Nanobody Swaps on the Helical Face of FliT

The surface this nanobody has to cover is a face built from helices. Its middle is greasy, lined with leucine, isoleucine and phenylalanine side chains, while arginines, glutamates and aspartates sit in and around that patch. A binder here needs nonpolar side chains that fit the middle and must handle the charges near it. The target is the flagellar protein FliT from Alcaligenaceae, a family of bacteria; FliT proteins are known as chaperones for flagellar parts.

Every structure and binding result below was computed by a structure prediction model; nothing was measured in a lab.

Target, FliT: MNTSVLGHYETIARISHRMLDEAQAKRWDQVLSLGEQYRQAVEVLRNQGVLSDNDREARRALISGILDDDARIRALIFPELERLGTLIGDLRHQRNVLQSYCKQSGHP

Starting nanobody: QVQLVESGGGLVQAGGSLRLSCAASGSISSNYIMGWYRQAPGKQRELVAAIFSFGGTVYADSVKGRFTLSRDNAKNTVYLQMNSLKPEDTAVYYCNVFDSYSYWGQGTQVTVSS

A model of the two together, with the target as the first chain:
Amino acid sequence: MNTSVLGHYETIARISHRMLDEAQAKRWDQVLSLGEQYRQAVEVLRNQGVLSDNDREARRALISGILDDDARIRALIFPELERLGTLIGDLRHQRNVLQSYCKQSGHP
Amino acid sequence: QVQLVESGGGLVQAGGSLRLSCAASGSISSNYIMGWYRQAPGKQRELVAAIFSFGGTVYADSVKGRFTLSRDNAKNTVYLQMNSLKPEDTAVYYCNVFDSYSYWGQGTQVTVSS
Repeated sequence: MNTSVLGHYETIARISHRMLDEAQAKRWDQVLSLGEQYRQAVEVLRNQGVLSDNDREARRALISGILDDDARIRALIFPELERLGTLIGDLRHQRNVLQSYCKQSGHP
Repeated sequence: QVQLVESGGGLVQAGGSLRLSCAASGSISSNYIMGWYRQAPGKQRELVAAIFSFGGTVYADSVKGRFTLSRDNAKNTVYLQMNSLKPEDTAVYYCNVFDSYSYWGQGTQVTVSS
């Protein structure tokens, strides 16, 4: 049974796809959590040895898909992060006012 | 509580370079987004560049190839290296950290003269 480097690439591809889905659903906590899983999966791949010749063609297809998913994820994430920064700015003002009251009055 | 200290802004001629830094003090969760927004007079605030806790980065199309965001995890500091600056880059640059809360710096002025 060959738990191959291909299996690691497939795992990375699945995680990136889920990140895309969660970003589209605007669930930022899930995007960050999946991002950590993505990092861990890439780290496992970096610790792997040289691929066999039998896997070279399949590897190329998986790498191409991962790079395409990465580009699509970045293109979707950028405008959502820009929008989130605008929303967070508004909420930050309200939170800063509340935090000022809590600090002055001693309320938690 | 997280406090952000920005530095590195100033006046520079077109074609020049500046390096902005943003040091975060206090406790940040292990999952965060940290980066830079900018706002020119009369314009909406826009995202310039951000780095995710997992290491991924994003850049505005207008700065790709000219700006580089990097991170020193030991110091909880991000750096924005800004090269080949243009008058269009003139703005107040704000550092931001997002985890469960959003924290903003006070802003640092970058002015690029022709």

Residues are numbered sequentially along each chain shown, not by an antibody scheme. On the target, the greasy patch includes Leu32, Ile77, Phe78, Leu81, Leu84 and Ile88, with Arg74, Glu82 and Arg92 among the charged residues nearby. On the binder, the swaps fall in the three variable loops, CDR1, CDR2 and CDR3. The starting design has no modelled pose reliable enough to read contacts from. Each variant is compared with the incumbent, the best design so far.

1. The first variant carries Phe98→Met/Ser102→Asp, both in CDR3. With no dependable pose for the incumbent, what Phe98 and Ser102 touch is unknown. The variant is predicted to weaken binding, so the starting design remains the incumbent. Its own pose is no clearer. Met98 is still nonpolar but lacks an aromatic ring, and Asp102 adds a negative charge; either could matter, and the pair cannot be untangled.

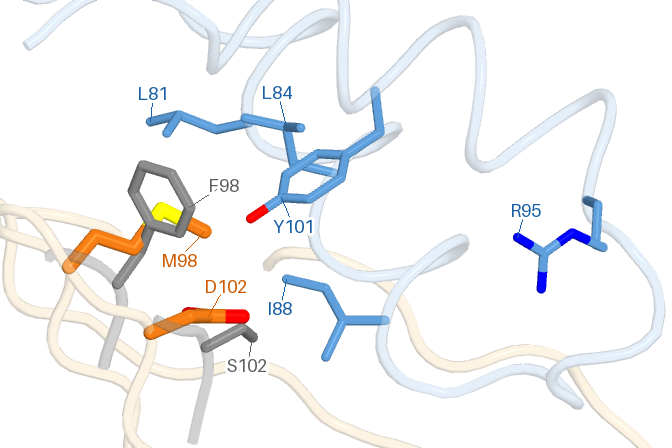
Close-up of Phe98→Met/Ser102→Asp, with the old side chains gray, the new ones orange and target residues Leu81, Leu84, Ile88, Arg95 and Tyr101 blue. In every panel, a dashed line is a polar contact in that particular model; only those that persist from model to model count as bonds in the text.

2. Next comes Phe54→Leu, in CDR2, again starting from a residue whose contacts cannot be read. This variant underperforms the incumbent in silico and is set aside. Leucine keeps the nonpolar character but gives up the flat aromatic ring, which may be the loss that counts. Without a trustworthy pose before or after, that stays a guess.

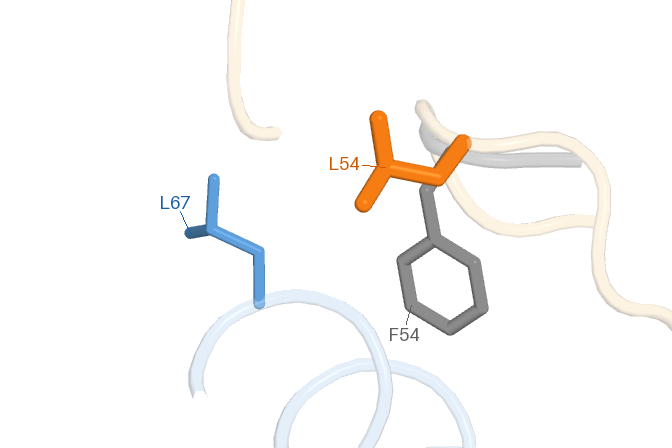
Close-up of Phe54→Leu, with the old binder laid onto the new pose and target residue Leu67 drawn.

3. Gly56→Met also changes CDR2. Glycine has no side chain to offer, and its surroundings in the incumbent are unresolved. The variant is predicted to strengthen binding, and Met56 is carried forward. In the new model, Met56 lies against target residues Ile73 and Arg74. A long, flexible, nonpolar side chain can cover Ile73 and the carbon-rich part of an arginine, which probably helps.

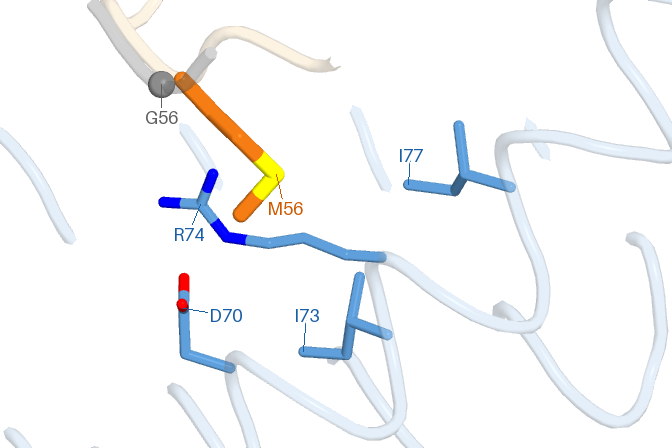
Close-up of Gly56→Met, with target residues Asp70, Ile73, Arg74 and Ile77 drawn.

4. The same position is then changed by Met56→Thr, replacing the side chain that rests on the target's Ile73 and Arg74. In silico, the variant falls behind the incumbent, so Met56 stays. Thr56 still meets Arg74 but no longer reaches Ile73. Threonine is shorter and more polar than methionine, a likely reason for the weaker prediction.

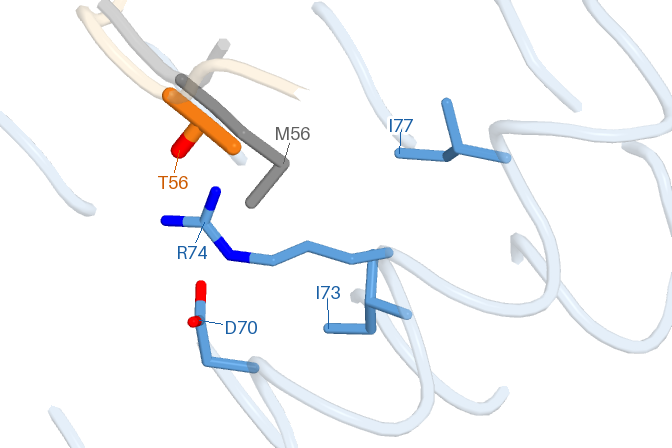
Close-up of Met56→Thr, with target residues Asp70, Ile73, Arg74 and Ile77 drawn.

5. Phe52→Leu moves to another CDR2 residue. In the incumbent, Phe52 packs against target residues Leu32, Ile77 and Leu81. The swap outperforms the incumbent in silico, and Leu52 is carried forward. The binder shifts on the surface: Leu52 keeps Ile77 and Leu81 but lets go of Leu32. Elsewhere, binder Tyr37 loses its packing on Leu81, and binder Ser102 its packing on Ile88. The listed contacts shrink while the prediction improves, so they do not explain the gain.

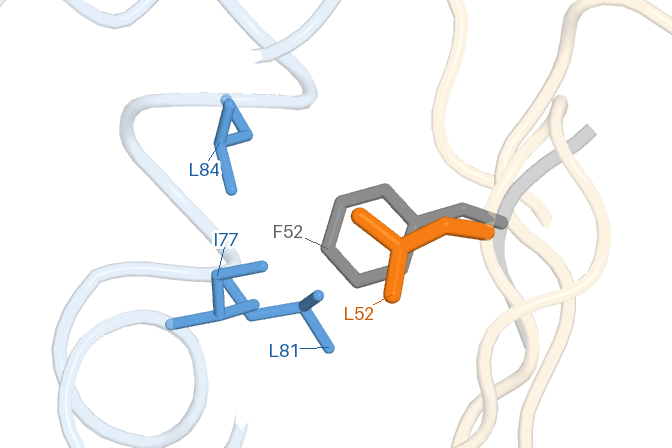
Close-up of Phe52→Leu, with the old binder laid onto the new pose and target residues Ile77, Leu81 and Leu84 drawn.

6. This variant combines Leu52→Phe/Asp99→Tyr, one swap in CDR2 and one in CDR3. Leu52 sits on the target's Ile77 and Leu81, while Asp99 forms a salt bridge with the target's Arg92. Together the swaps are predicted to weaken binding, and the incumbent is kept. Phe52 regains Leu32 alongside Ile77 and Leu81, and binder Trp104 now packs on Ile88. Tyr99, however, finds no lasting partner on the target, and binder Arg45 comes close to Arg92, positive charge near positive charge. Losing the salt bridge is a plausible cost, though this pair cannot show which swap does the harm.

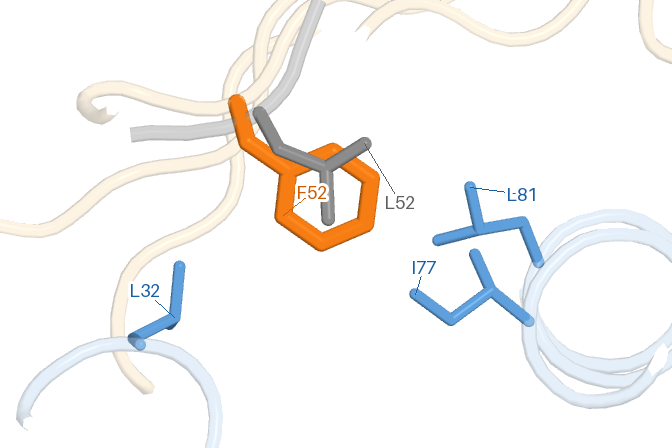
Close-up of Leu52→Phe, with the old binder laid onto the new pose and target residues Leu32, Ile77 and Leu81 drawn.

7. Ala50→Met enlarges a small CDR2 residue that only grazes the target's Leu81. The variant underperforms in silico, leaving the incumbent in place. Yet Met50 makes fuller contact with Leu81, and after a shift in the pose binder Phe98 settles on target Leu98. Added contacts do not account for a weaker prediction. One possibility is that the larger side chain is hard to accommodate here.

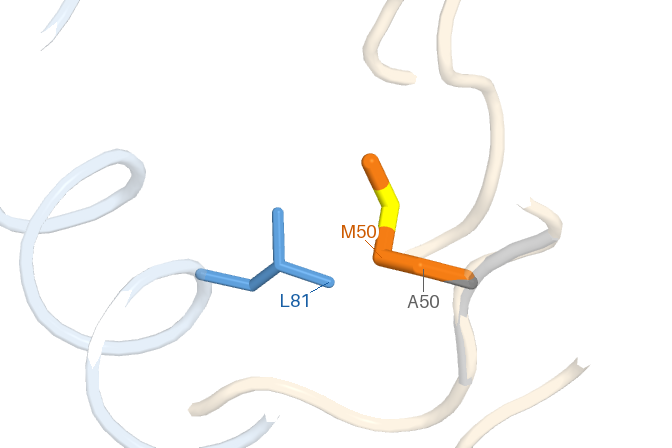
Close-up of Ala50→Met, with the old binder laid onto the new pose and target residue Leu81 drawn.

8. Ile33→Met/Leu52→Phe touches two nonpolar positions at once. Ile33, in CDR1, packs among the target's Leu81, Leu84 and Ile88; Leu52 covers Ile77 and Leu81. The variant is predicted to weaken binding by a wide margin, and neither swap is kept. No reliable pose remains, so the new contacts are unknown. Both replacements are nonpolar, so a simple loss of greasiness is not the answer. The shape of the side chains may be, but the two effects are not separated.

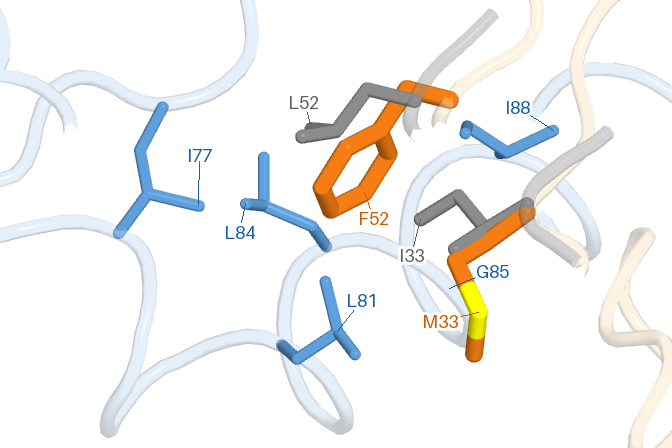
Close-up of Leu52→Phe/Ile33→Met, with the variant laid onto the earlier design's pose and target residues Ile77, Leu81, Leu84, Gly85 and Ile88 drawn.

9. Tyr59→Arg sits near the end of CDR2, where Tyr59 makes only light contact with the target's Phe78. Binding is predicted to weaken, and Tyr59 stays. Arg59 has the same light contact with Phe78, so the contact record offers little explanation. A positive charge beside a nonpolar ring, with no acidic partner seen, may be a poorer fit than tyrosine.

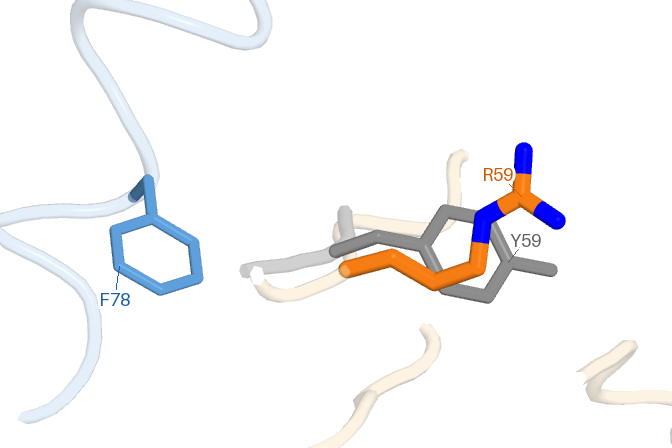
Close-up of Tyr59→Arg, with target residue Phe78 drawn.

10. Leu52→Asp puts a negative charge where a nonpolar side chain had covered the target's Ile77 and Leu81. In silico, this variant underperforms the incumbent badly, and Leu52 is retained. The model places the binder differently, with Asp52 in a salt bridge to the target's Arg59. Even that new charge pairing comes with a far weaker prediction. The likely reason is that a charged side chain is a poor match for the greasy patch Leu52 had been covering.

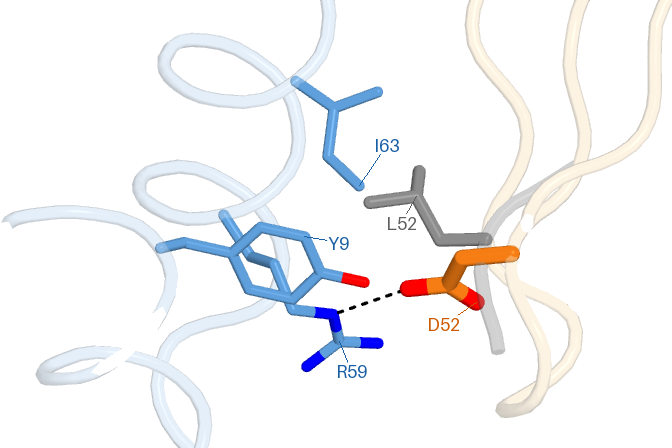
Close-up of Leu52→Asp, with the old binder laid onto the new pose and target residues Tyr9, Arg59 and Ile63 drawn.

11. Ile33→Leu/Val58→His pairs a CDR1 swap with one in CDR2. Ile33 packs on the target's Leu81, Leu84 and Ile88, and Val58 on its Arg74, Ile77 and Phe78. Predicted binding drops sharply, and the incumbent holds. The variant has no dependable pose. Histidine is more polar than valine and may suit Ile77 and Phe78 less well, but this variant alone cannot assign the loss.

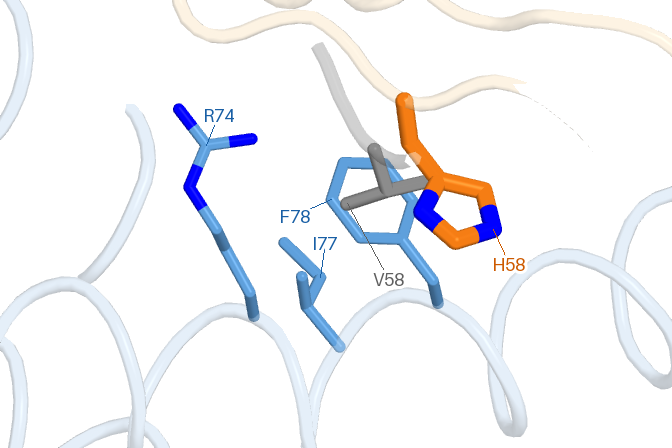
Close-up of Val58→His, with target residues Arg74, Ile77 and Phe78 drawn.

12. Ile33→Leu is now tried by itself, replacing the same CDR1 contact with target residues Leu81, Leu84 and Ile88. The prediction is essentially level with the incumbent, and Ile33 is kept. The pose shifts, leaving Leu33 just grazing the target's Leu32. Two nonpolar side chains of equal size are probably close to interchangeable here. The result also informs the previous variant: its large loss needs Val58→His, acting either alone or in combination with Leu33.

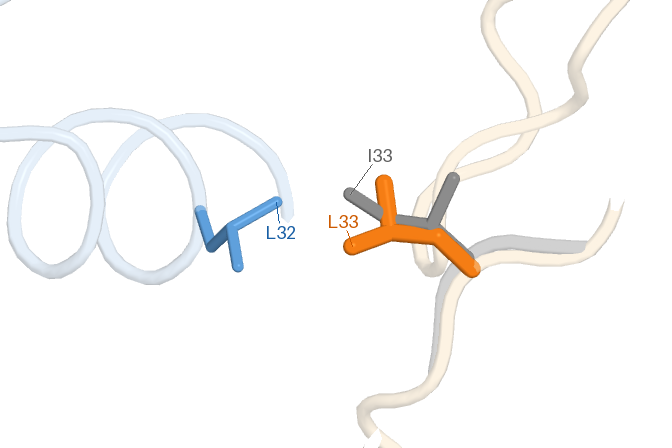
Close-up of Ile33→Leu, with the old binder laid onto the new pose and target residue Leu32 drawn.

13. Met56→Asn returns to the CDR2 side chain resting on the target's Ile73 and Arg74. This variant is predicted to bind far more weakly, so Met56 remains. No reliable pose is left to show where Asn56 goes. Asparagine is shorter and much more polar than methionine, and it probably cannot replace the nonpolar cover over Ile73.

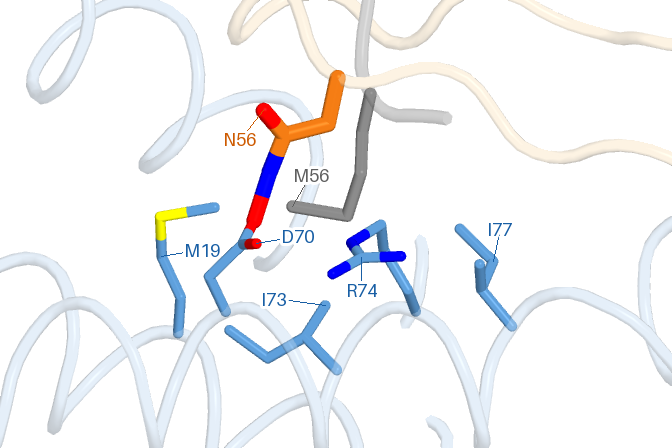
Close-up of Met56→Asn, with target residues Met19, Asp70, Ile73, Arg74 and Ile77 drawn.

14. Ala50→Trp/Phe98→Ile spans CDR2 and CDR3. Ala50 only grazes the target's Leu81, whereas Phe98 packs firmly on it. Together the swaps underperform the incumbent in silico by a wide margin, and both are dropped. The pose is no longer dependable. A very large side chain replaces a small one while an aromatic ring is lost; either change could be to blame, and the pair does not say which.

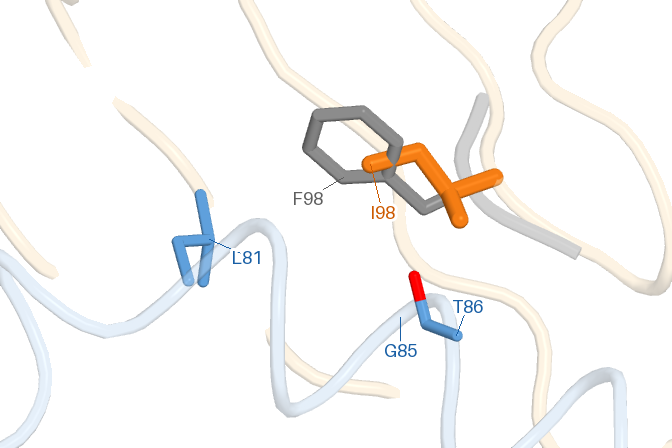
Close-up of Phe98→Ile, with the variant laid onto the earlier design's pose and target residues Leu81, Gly85 and Thr86 drawn.

15. Ile33→Gly strips the side chain from the CDR1 residue that packs on the target's Leu81, Leu84 and Ile88. Predicted binding falls by a large margin, and the incumbent stands. The variant has no trustworthy pose. Glycine leaves nothing to fill the nonpolar space that isoleucine occupied, which is the likeliest reason for the loss.

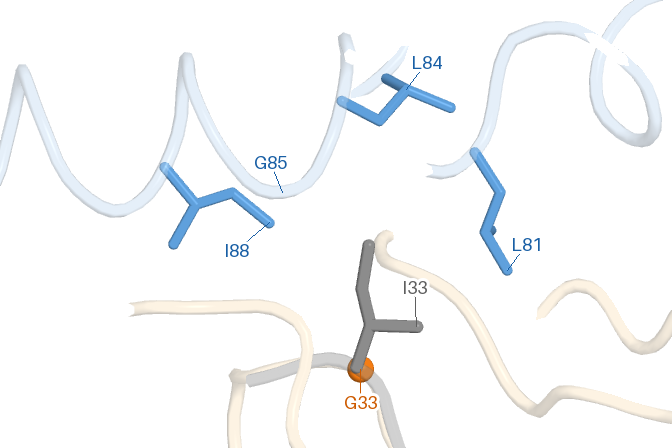
Close-up of Ile33→Gly, with the variant laid onto the earlier design's pose and target residues Leu81, Leu84, Gly85 and Ile88 drawn.

16. Asn31→Ile/Phe54→Tyr joins a CDR1 swap to one in CDR2. Asn31 makes only slight contact with the target's Ile88 and Arg92, while Phe54 packs on Met19, Leu32 and Gly35. The variant outperforms the incumbent in silico, and both swaps are carried forward. After a shift in the pose, Ile31 packs on the target's Leu32, and Tyr54 keeps the same three neighbors as Phe54. Binder Ile33 also reaches Leu32, Met56 gains Asp70, and the backbone of binder Arg45 forms a hydrogen bond to Thr86. The nonpolar Ile31 on Leu32 is a plausible contributor, but the swaps were not tested apart.

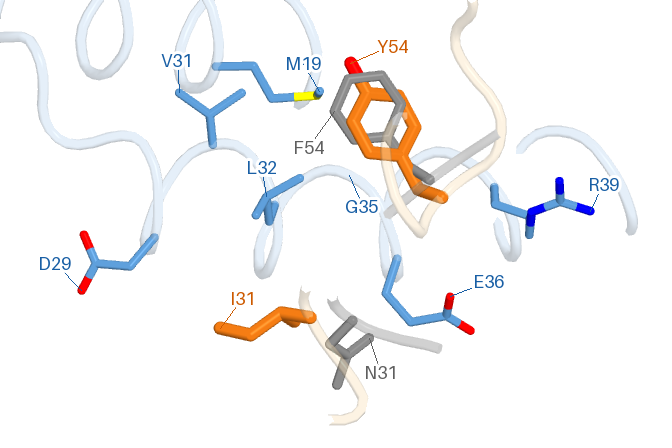
Close-up of Phe54→Tyr/Asn31→Ile, with the old binder laid onto the new pose and target residues Met19, Asp29, Val31, Leu32, Gly35, Glu36 and Arg39 drawn.

The overall best design is therefore the one carrying Ile31, Leu52, Tyr54 and Met56. It is predicted to bind far better than the starting design, and its modelled interface earns moderate confidence.

Final nanobody: QVQLVESGGGLVQAGGSLRLSCAASGSISSIYIMGWYRQAPGKQRELVAAILSYGMTVYADSVKGRFTLSRDNAKNTVYLQMNSLKPEDTAVYYCNVFDSYSYWGQGTQVTVSS

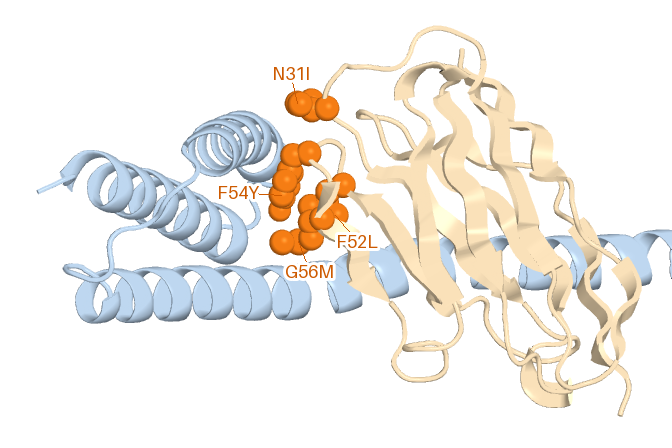
The whole final complex, with the target pale blue, the binder pale orange and the side chains that differ from the start shown as orange spheres.

What does this target want from a binder? Above all, the predictions favor well-fitted nonpolar side chains from CDR1 and CDR2. At position 56, methionine, which covers the target's Ile73 and Arg74, is favored over glycine, threonine and asparagine. Position 52 needs a nonpolar residue for Ile77: leucine beats phenylalanine in the one direct comparison, and aspartate is strongly disfavored. Position 33 accepts isoleucine or leucine but not glycine; methionine there was tried only alongside Phe52, so it remains in doubt.

Position 54 seems to want an aromatic ring near Met19, Leu32 and Gly35. Leucine did worse there, while tyrosine appeared in an improved design, though together with Ile31. That pairing leaves the value of Ile31 equally unproven. Valine at 58 looks worth keeping against Arg74 and Phe78, since histidine did badly in a pair whose other swap was neutral alone.

Some positions call for restraint. Position 50 is best left small, as methionine weakened the prediction and tryptophan appeared in a failing pair. Tyrosine is favored over arginine at 59. Phe98 is a sensible residue to keep, although both of its replacements came with a second swap. The salt bridge from Asp99 to Arg92 is less certain: it is absent from the final design's listed contacts, so it may not be essential.

The framework contributes too. The side chain of Tyr37 forms a hydrogen bond to the backbone of the target's Leu81, and Leu47 and Trp104 add nonpolar contact, though none of the three was varied. The main things to avoid are polar or charged side chains over the greasy patch, and added bulk where the fit is already close. Extra contacts alone are a poor guide, since some variants gained them and still fell behind.